Side-chain swaps in a minibinder for a GRAM domain-containing protein

The target is a GRAM domain-containing protein from Weeksellaceae.

Target sequence: MENFHTQSGGLILGAIRMTSPLAQIVIREDSLIINHSLFFKLVFTSEDIIDIIPNYDFFEKGVVIKHNKSKYNSKIIFRTFKPDKLIEEIKKTGFF

Starting binder: GELVIEKGGRVFDIPVDDKMLEAMELIKDVIASSKSKEELAKGIRELVKEHPELREDVRKVLEAYFLVRGLSFEEVEKRVDEIMNN

Co-folded model of the target and the binder:
């Protein structure tokens, strides 16, 4: 099994806000995972994701996961100080 | 670190310092080894007995755990009271 990219950061998940470094994002060949061992594990296939875009708002800086997985909250931002770099890393993996 | 959960106009906001991280790790272990609600409650009570200085930290982690899983603040307060009180 191969993790193409792994990074710690924060998370905004609907009404839940978690600061860095409490959340982890993991990109594998066929999945993107955002998790915290105690509170949540969000798993996306490439088919679940509509778009992955940067957000530069000072208080919500990070990467927005636009998705169509109805069981997950629609507002998902993985918080990082370098959103463009994370998007570049995701693109390098070929996952999206 | 910080964890913030907002529901129904109320805000649950806890700092995640070293004590809170310790409580999180200990609770994770209790949850992983519990096969029922009764075992979970017993494990949490034993955890607090062994670590009385973490009692309030443990309470906050349990509250967050259930809030994330969809319970209201009222339901969480009742559920966590049942787990932690004799």
């Amino acid at each position: 099994m191969e993790n193409f990219h792994t990074q710690s950061g924060g998370l905004i998940l609907g009404a839940i806000r978690m600061t860095s470094p409490l959340a982890q994002i993991v990109i594998r060949e066929d999945s993107l995972i955002i998790n915290h061992s105690l509170f949540f594990k969000l798993v996306f296939t490439s088919e679940d994701i509509i778009d992955i875009i940067p957000n530069y708002d000072f208080f919500e800086k990070g990467v927005v996961i636009k998705h169509n997985k109805s069981k997950y909250n629609s507002k998902i931002i993985f918080r990082t100080f370098k959103p463009d770099k994370l998007i570049e890393e995701i693109k390098k993996t070929g996952f999206f | 670190g910080e964890l913030v959960i907002e529901k129904g106009g109320r805000v649950f906001d806890i700092p995640v310092d070293d004590k809170m991280l310790e409580a999180m790790e200990l609770i994770k272990d209790v949850i992983a080894s519990s096969k029922s609600k009764e075992e979970l409650a017993k494990g949490i009570r034993e955890l607090v007995k062994e670590h009385p200085e973490l009692r309030e930290d443990v309470r906050k982690v349990l509250e967050a755990y259930f809030l994330v899983r969809g319970l209201s603040f009222e339901e969480v307060e009742k559920r966590v009271d049942e787990i932690m009180n004799n």

All structures and effects on binding described here are computed predictions, not measurements.

Q: Does G1S/Y65Q weaken binding relative to the starting binder?

A: No, it is predicted to strengthen it. The binder's Gly1 only grazes target Thr19, whereas Ser1 hydrogen-bonds to the backbone of target Ser20 and rests against target Leu22. In binder helix 3, Tyr65 lies against target Leu38; Gln65 bonds to that residue's backbone, as binder Arg69 no longer does, and touches target Phe39. Binder Lys28 and Val61 also reach target Leu38 and Phe39, respectively. Either polar swap may help anchor a target loop. Both enter the parent sequence, the best design so far, on which each new variant is built.

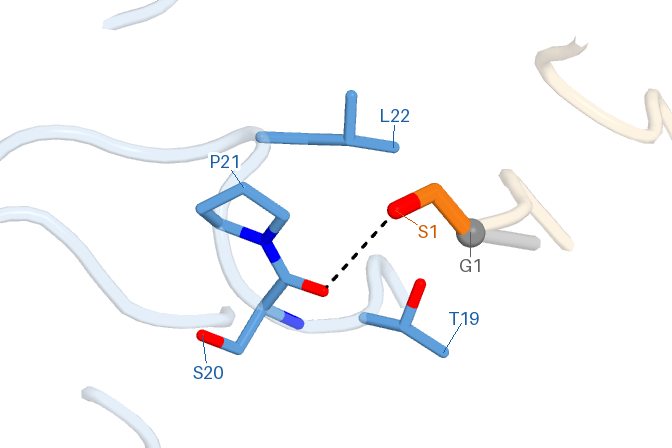
G1S beside target Thr19, Ser20 and Leu22, with the old side chain gray, the new one orange and target residues blue. Here and below, any dashes link polar atoms that lie close in one sampled model; only those that persist from model to model count as bonds in the text.

Q: Is L3Y/I5V/Q65N bad news for binding?

A: Yes, predicted binding suffers badly. In the parent's first strand, Leu3 contacts target Met18 and Phe39, and Ile5 contacts target Ile16. Tyrosine adds bulk and a hydroxyl to this greasy patch, valine shortens the reach, and Asn65 may fall short of the backbone that Gln65 bonds to. The variant cannot be placed reliably on the target, so these explanations are guesses.

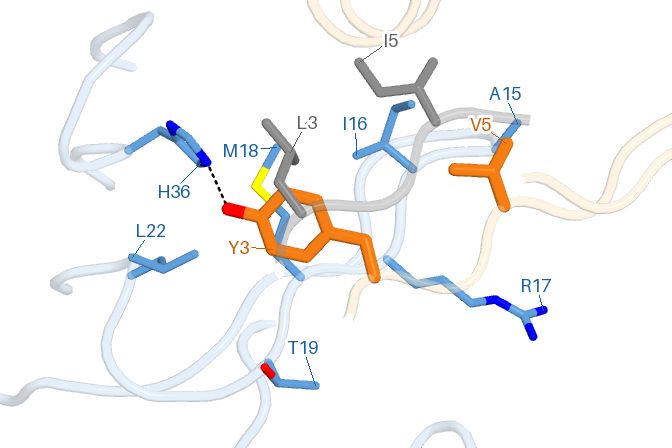
L3Y/I5V near target Ile16, Met18 and Leu22.

Q: In which direction does binding move with S1P/E2H?

A: Downward, by prediction. Binder His2 keeps the backbone hydrogen bonds that Glu2 makes with target Thr19. Pro1 touches target Pro21 and Leu22 but gives up serine's bond to target Ser20. That loss is a plausible cause, though histidine may contribute.

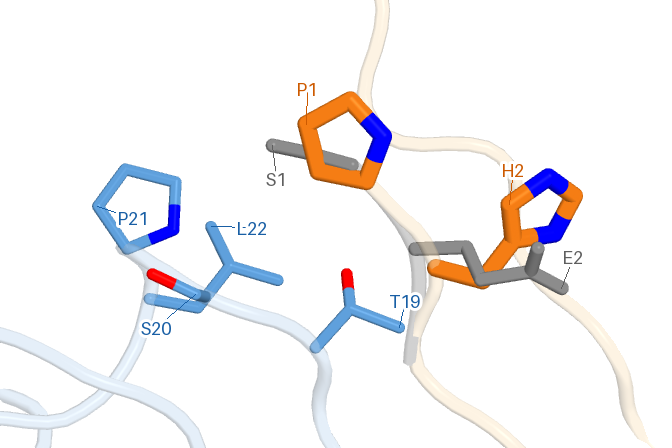
S1P/E2H alongside target Thr19, Ser20, Pro21 and Leu22.

Q: How does E2V/E6V/M24V rate as a modification?

A: Very harmful to predicted binding. The parent's Glu2 and Glu6 pair through their backbones with target Thr19 and Ala15, which valine could in principle also do. Met24, in binder helix 1, reaches target Leu38 and Phe39, and a short, branched valine may fail to span that gap. No dependable bound structure emerges to check this idea.

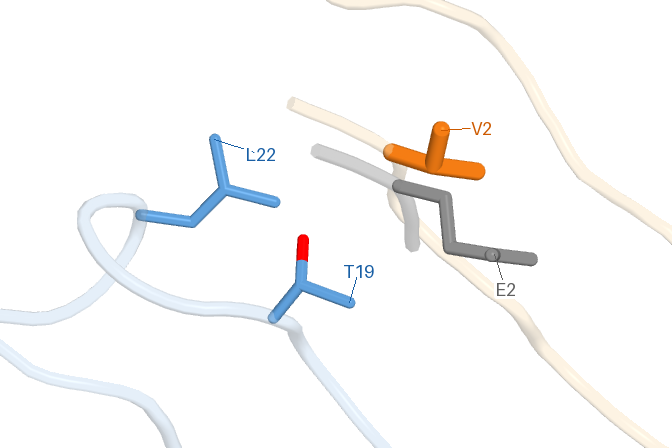
E2V with target Thr19 and Leu22.

Q: Does the K28H/V68L variant outperform the parent sequence?

A: No, it is predicted to underperform by a wide margin. The parent's Lys28, in helix 1, lies along target Ser37 and Leu38, while its Val68, in helix 3, meets target Ile16 and Phe39. A histidine ring may not mimic lysine's flexible chain, and leucine branches differently from valine. The variant's placement is too uncertain to blame either swap.

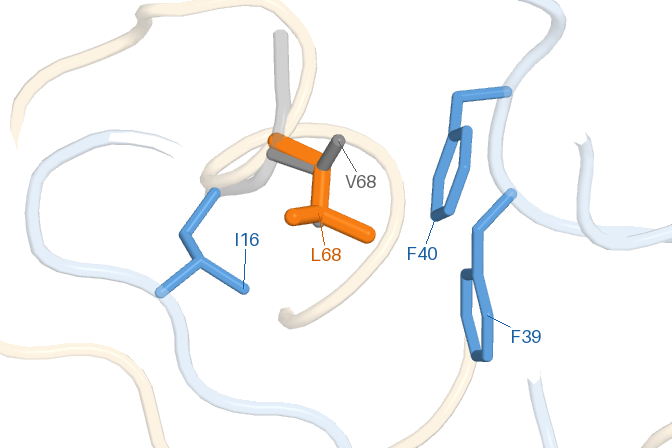
V68L near target Ile16, Phe39 and Phe40.

Q: Might E2D/Q65Y/V68I be expected to bind more poorly?

A: No, it is expected to bind better. The shorter Asp2 keeps the backbone bonds to target Thr19 and adds one from its side chain. Tyr65 trades glutamine's hydrogen bond for packing against both target Leu38 and Phe39, and Ile68 offers an extra carbon to target Ile16 and Phe39. Binder Arg69 now bonds to the target's Phe39 backbone, while binder Lys28 leaves target Leu38. Fuller packing and the new bonds may share the credit. All three swaps join the parent sequence.

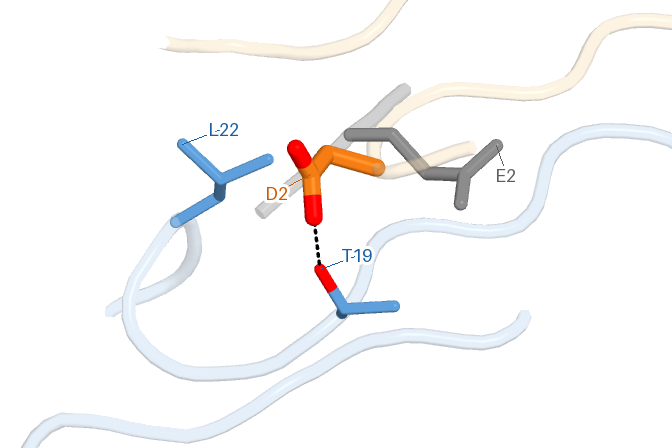
E2D beside target Thr19 and Leu22.

Q: Does V16I/I68V weaken binding?

A: Yes, the predicted loss is large. Binder loop residue 16 still touches target Leu22, and residue 68 still touches target Ile16 and Phe39. Elsewhere, Asp2 loses its side-chain bond to target Thr19, Met24 leaves target Phe39, and Lys28 leaves target Ser37. Adding a carbon at one site and removing one at another may shift how the whole binder sits.

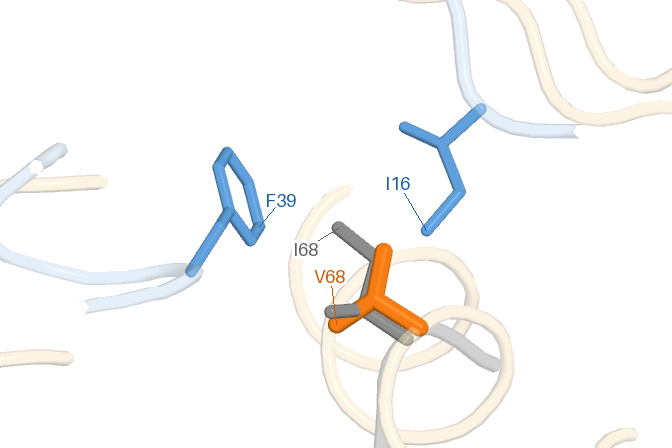
I68V next to target Ile16 and Phe39.

Q: Does L3I/P15E/A32M spell trouble for binding?

A: No, the news is good: predicted binding rises. Binder Ile3 retains leucine's contacts with target Met18 and Phe39 and adds target Leu22, and its branching near the backbone suits a strand. Binder positions 15, in a loop, and 32, in helix 1, make no lasting target contact before or after. Ile3 is the visible explanation, but the others could act through the fold. All three swaps are carried forward.

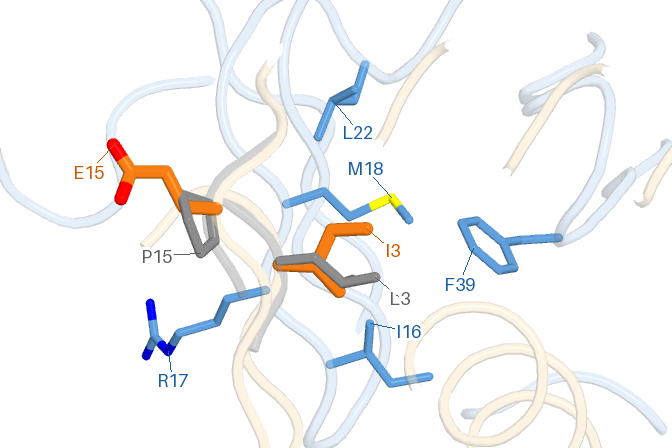
L3I/P15E with target Met18, Leu22 and Phe39.

Q: Which way does binding go with V4Q/A64W/Y65M?

A: Sharply downward, the prediction says. The parent's small Ala64 sits against target Phe39, where tryptophan probably lacks room. Met65 removes the ring that covers target Leu38 and Phe39, and Gln4 replaces a strand-favoring valine whose backbone pairs with target Arg17. Without a trustworthy model of this complex, crowding remains an inference.

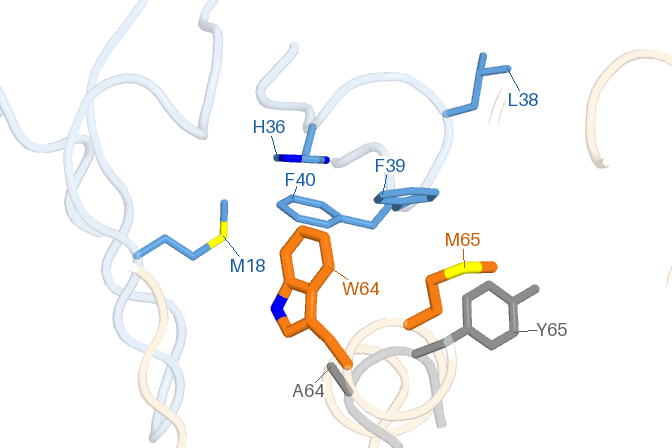
A64W/Y65M near target Leu38, Phe39 and Phe40.

Q: How should I68G/R69E be rated for binding?

A: Most likely very harmful, as computed. Gly68 has no side chain to fill the space by target Ile16 and Phe39, and only brushes target Ile16 and Phe40. Glu69 touches target Phe40 but lacks arginine's bond to the target's Phe39 backbone. Binder Lys28 and Ile31 gain contact with that phenylalanine, but Ile3 and Met24 lose it, and Met24 also leaves target Leu38. The hydrophobic cluster appears to rearrange into a poorer fit.

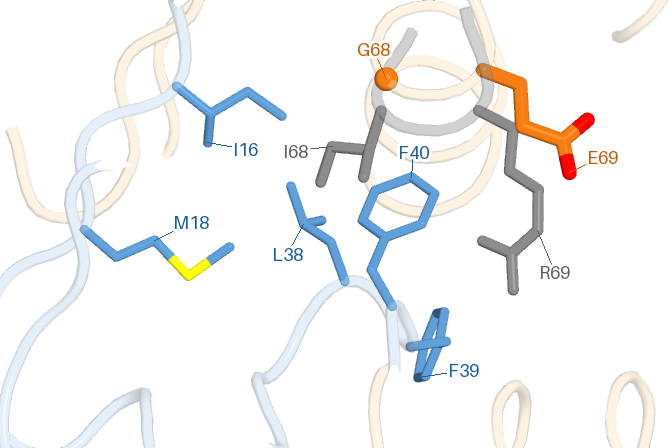
I68G/R69E beside target Ile16, Phe39 and Phe40.

Q: Does D2R/E6G/K7R outperform the parent sequence at binding?

A: No, they are predicted to perform alike, and the parent stays. Arg2 and Gly6 preserve the strand's backbone bonds to target Thr19 and Ala15, and binder position 7 has no persistent contact either way. Aspartate's side-chain bond disappears, perhaps offset as Ser1 engages target Ser20 and Leu22 and Arg69 bonds to the target's Leu38 backbone. Backbone pairing can evidently survive very different side chains.

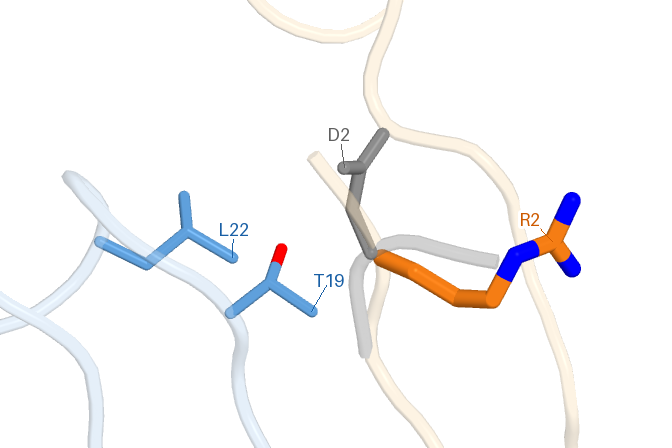
D2R near target Thr19 and Leu22.

Q: Might the M24Q/A64S variant bind the target more poorly?

A: Yes, much poorer binding is expected. Binder Gln24 keeps methionine's contact with target Leu38 but loses target Phe39, while Ser64 still touches that ring. Both swaps put polar groups where nonpolar ones surround the phenylalanine, and the cost of shedding their water probably goes unrepaid.

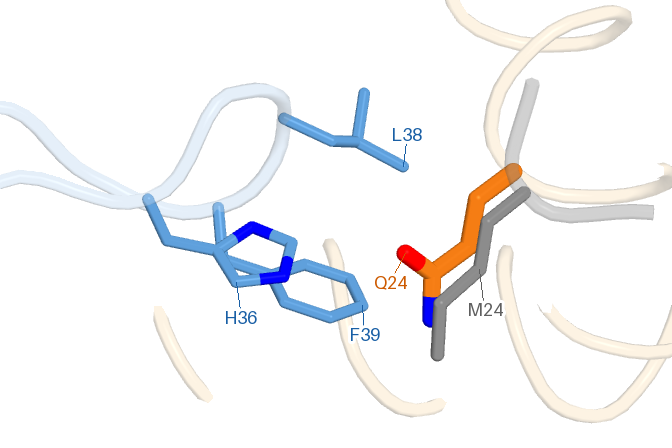
M24Q with target His36, Leu38 and Phe39.

Q: Does D2G/V16I/Y65L weaken binding?

A: Yes, it is predicted to. Gly2 keeps the backbone bonds to target Thr19 but cannot supply aspartate's extra one. Binder Ile16 still meets target Leu22, and Leu65 still meets target Leu38 and Phe39, yet Arg69 loses its bond to the target backbone. The missing bonds may explain the decline. V16I again appears in a losing variant, though not on its own.

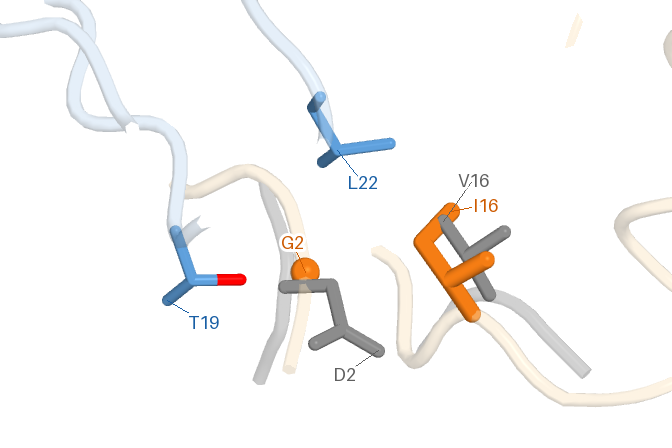
D2G/V16I beside target Thr19 and Leu22.

Q: Is D2N/I27M bad news for the binder?

A: Yes, modelled binding suffers. Asn2 holds target Thr19 through its backbone alone, and Met27, in helix 1, loses isoleucine's faint touch on target Leu38. Ser1 gains contacts with target Ser20 and Leu22. The Arg2 variant makes a similar trade at positions 1 and 2 without penalty, so the contacts do not clearly explain this result.

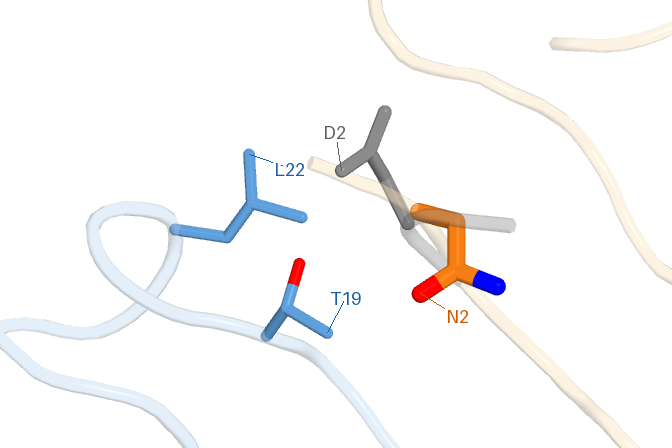
D2N alongside target Thr19 and Leu22.

Q: Where does binding move with D2S/I3L/V61W?

A: Far downward, by prediction. Ser2 lacks the side-chain bond to target Thr19, and Leu3 gives up target Leu22. In helix 3, Trp61 touches target Leu38 as well as valine's partner, target Phe39, but binder Met24 and Arg69 both lose their hold on that phenylalanine. The large ring may displace its neighbors, although its effect is not isolated.

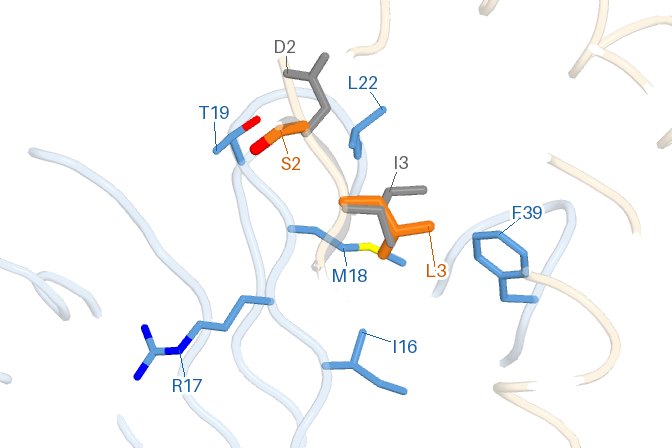
D2S/I3L near target Met18, Thr19, Leu22 and Phe39.

Q: How does D2E/M24L/A64Q rate against the parent sequence?

A: Strongly detrimental, according to the prediction. Glu2 pairs with target Thr19 in earlier parents, so suspicion falls more on the other swaps. Leu24 replaces a flexible chain beside target Leu38 and Phe39 with a branched one, and Gln64 brings bulk and polarity where alanine meets the ring. No convincing binding arrangement is found, leaving the cause open.

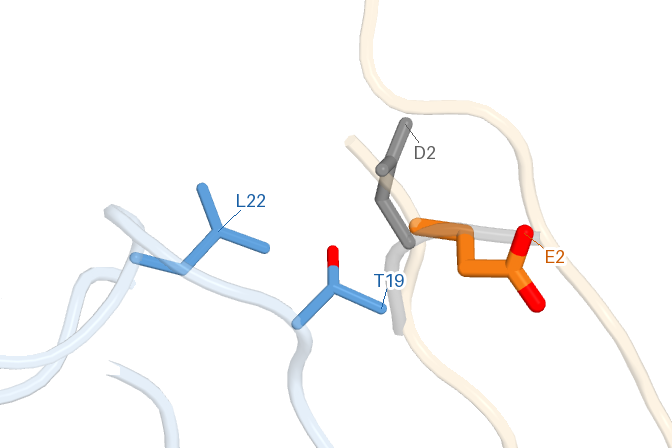
D2E with target Thr19 and Leu22.

The best design carries G1S/E2D/L3I/P15E/A32M/V68I, with position 65 back at tyrosine. It has a confidently modelled interface and is predicted to bind far better than the start.

Final binder: SDIVIEKGGRVFDIEVDDKMLEAMELIKDVIMSSKSKEELAKGIRELVKEHPELREDVRKVLEAYFLIRGLSFEEVEKRVDEIMNN

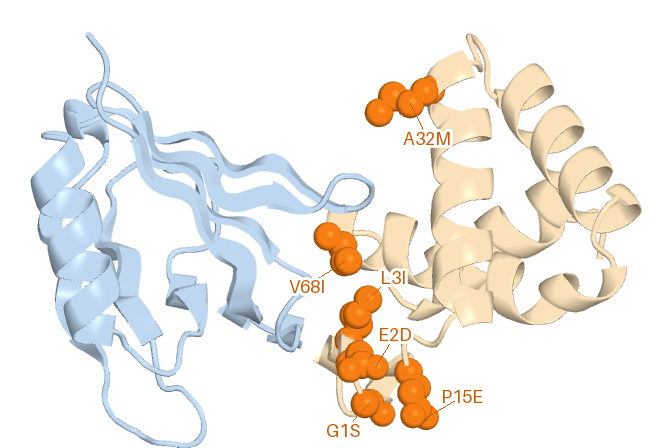
The whole final complex, with the target pale blue, the binder pale orange and side chains that differ from the start as orange spheres.

The predictions favor a binder strand whose positions 2, 4 and 6 pair through the backbone with target Thr19, Arg17 and Ala15. Small polar Ser1 and Asp2 suit its tip, though aspartate's extra bond is not indispensable. Hydrophobic Ile3, Ile5 and Val16 cover the target's Ile16, Met18 and Leu22.

They also favor a snug, nonpolar pocket for target Leu38 and Phe39: flexible Met24, compact Val61, tiny Ala64, aromatic Tyr65 and branched Ile68. At its edge, binder Lys28 rests on target Ser37 and Arg69 donates a hydrogen bond to the target backbone. The predictions argue against tryptophan at binder position 61 or 64, polar groups at 24 and 64, branched replacements for Met24, and shrinking residue 68. Because every variant combines swaps, each single-position preference remains an inference.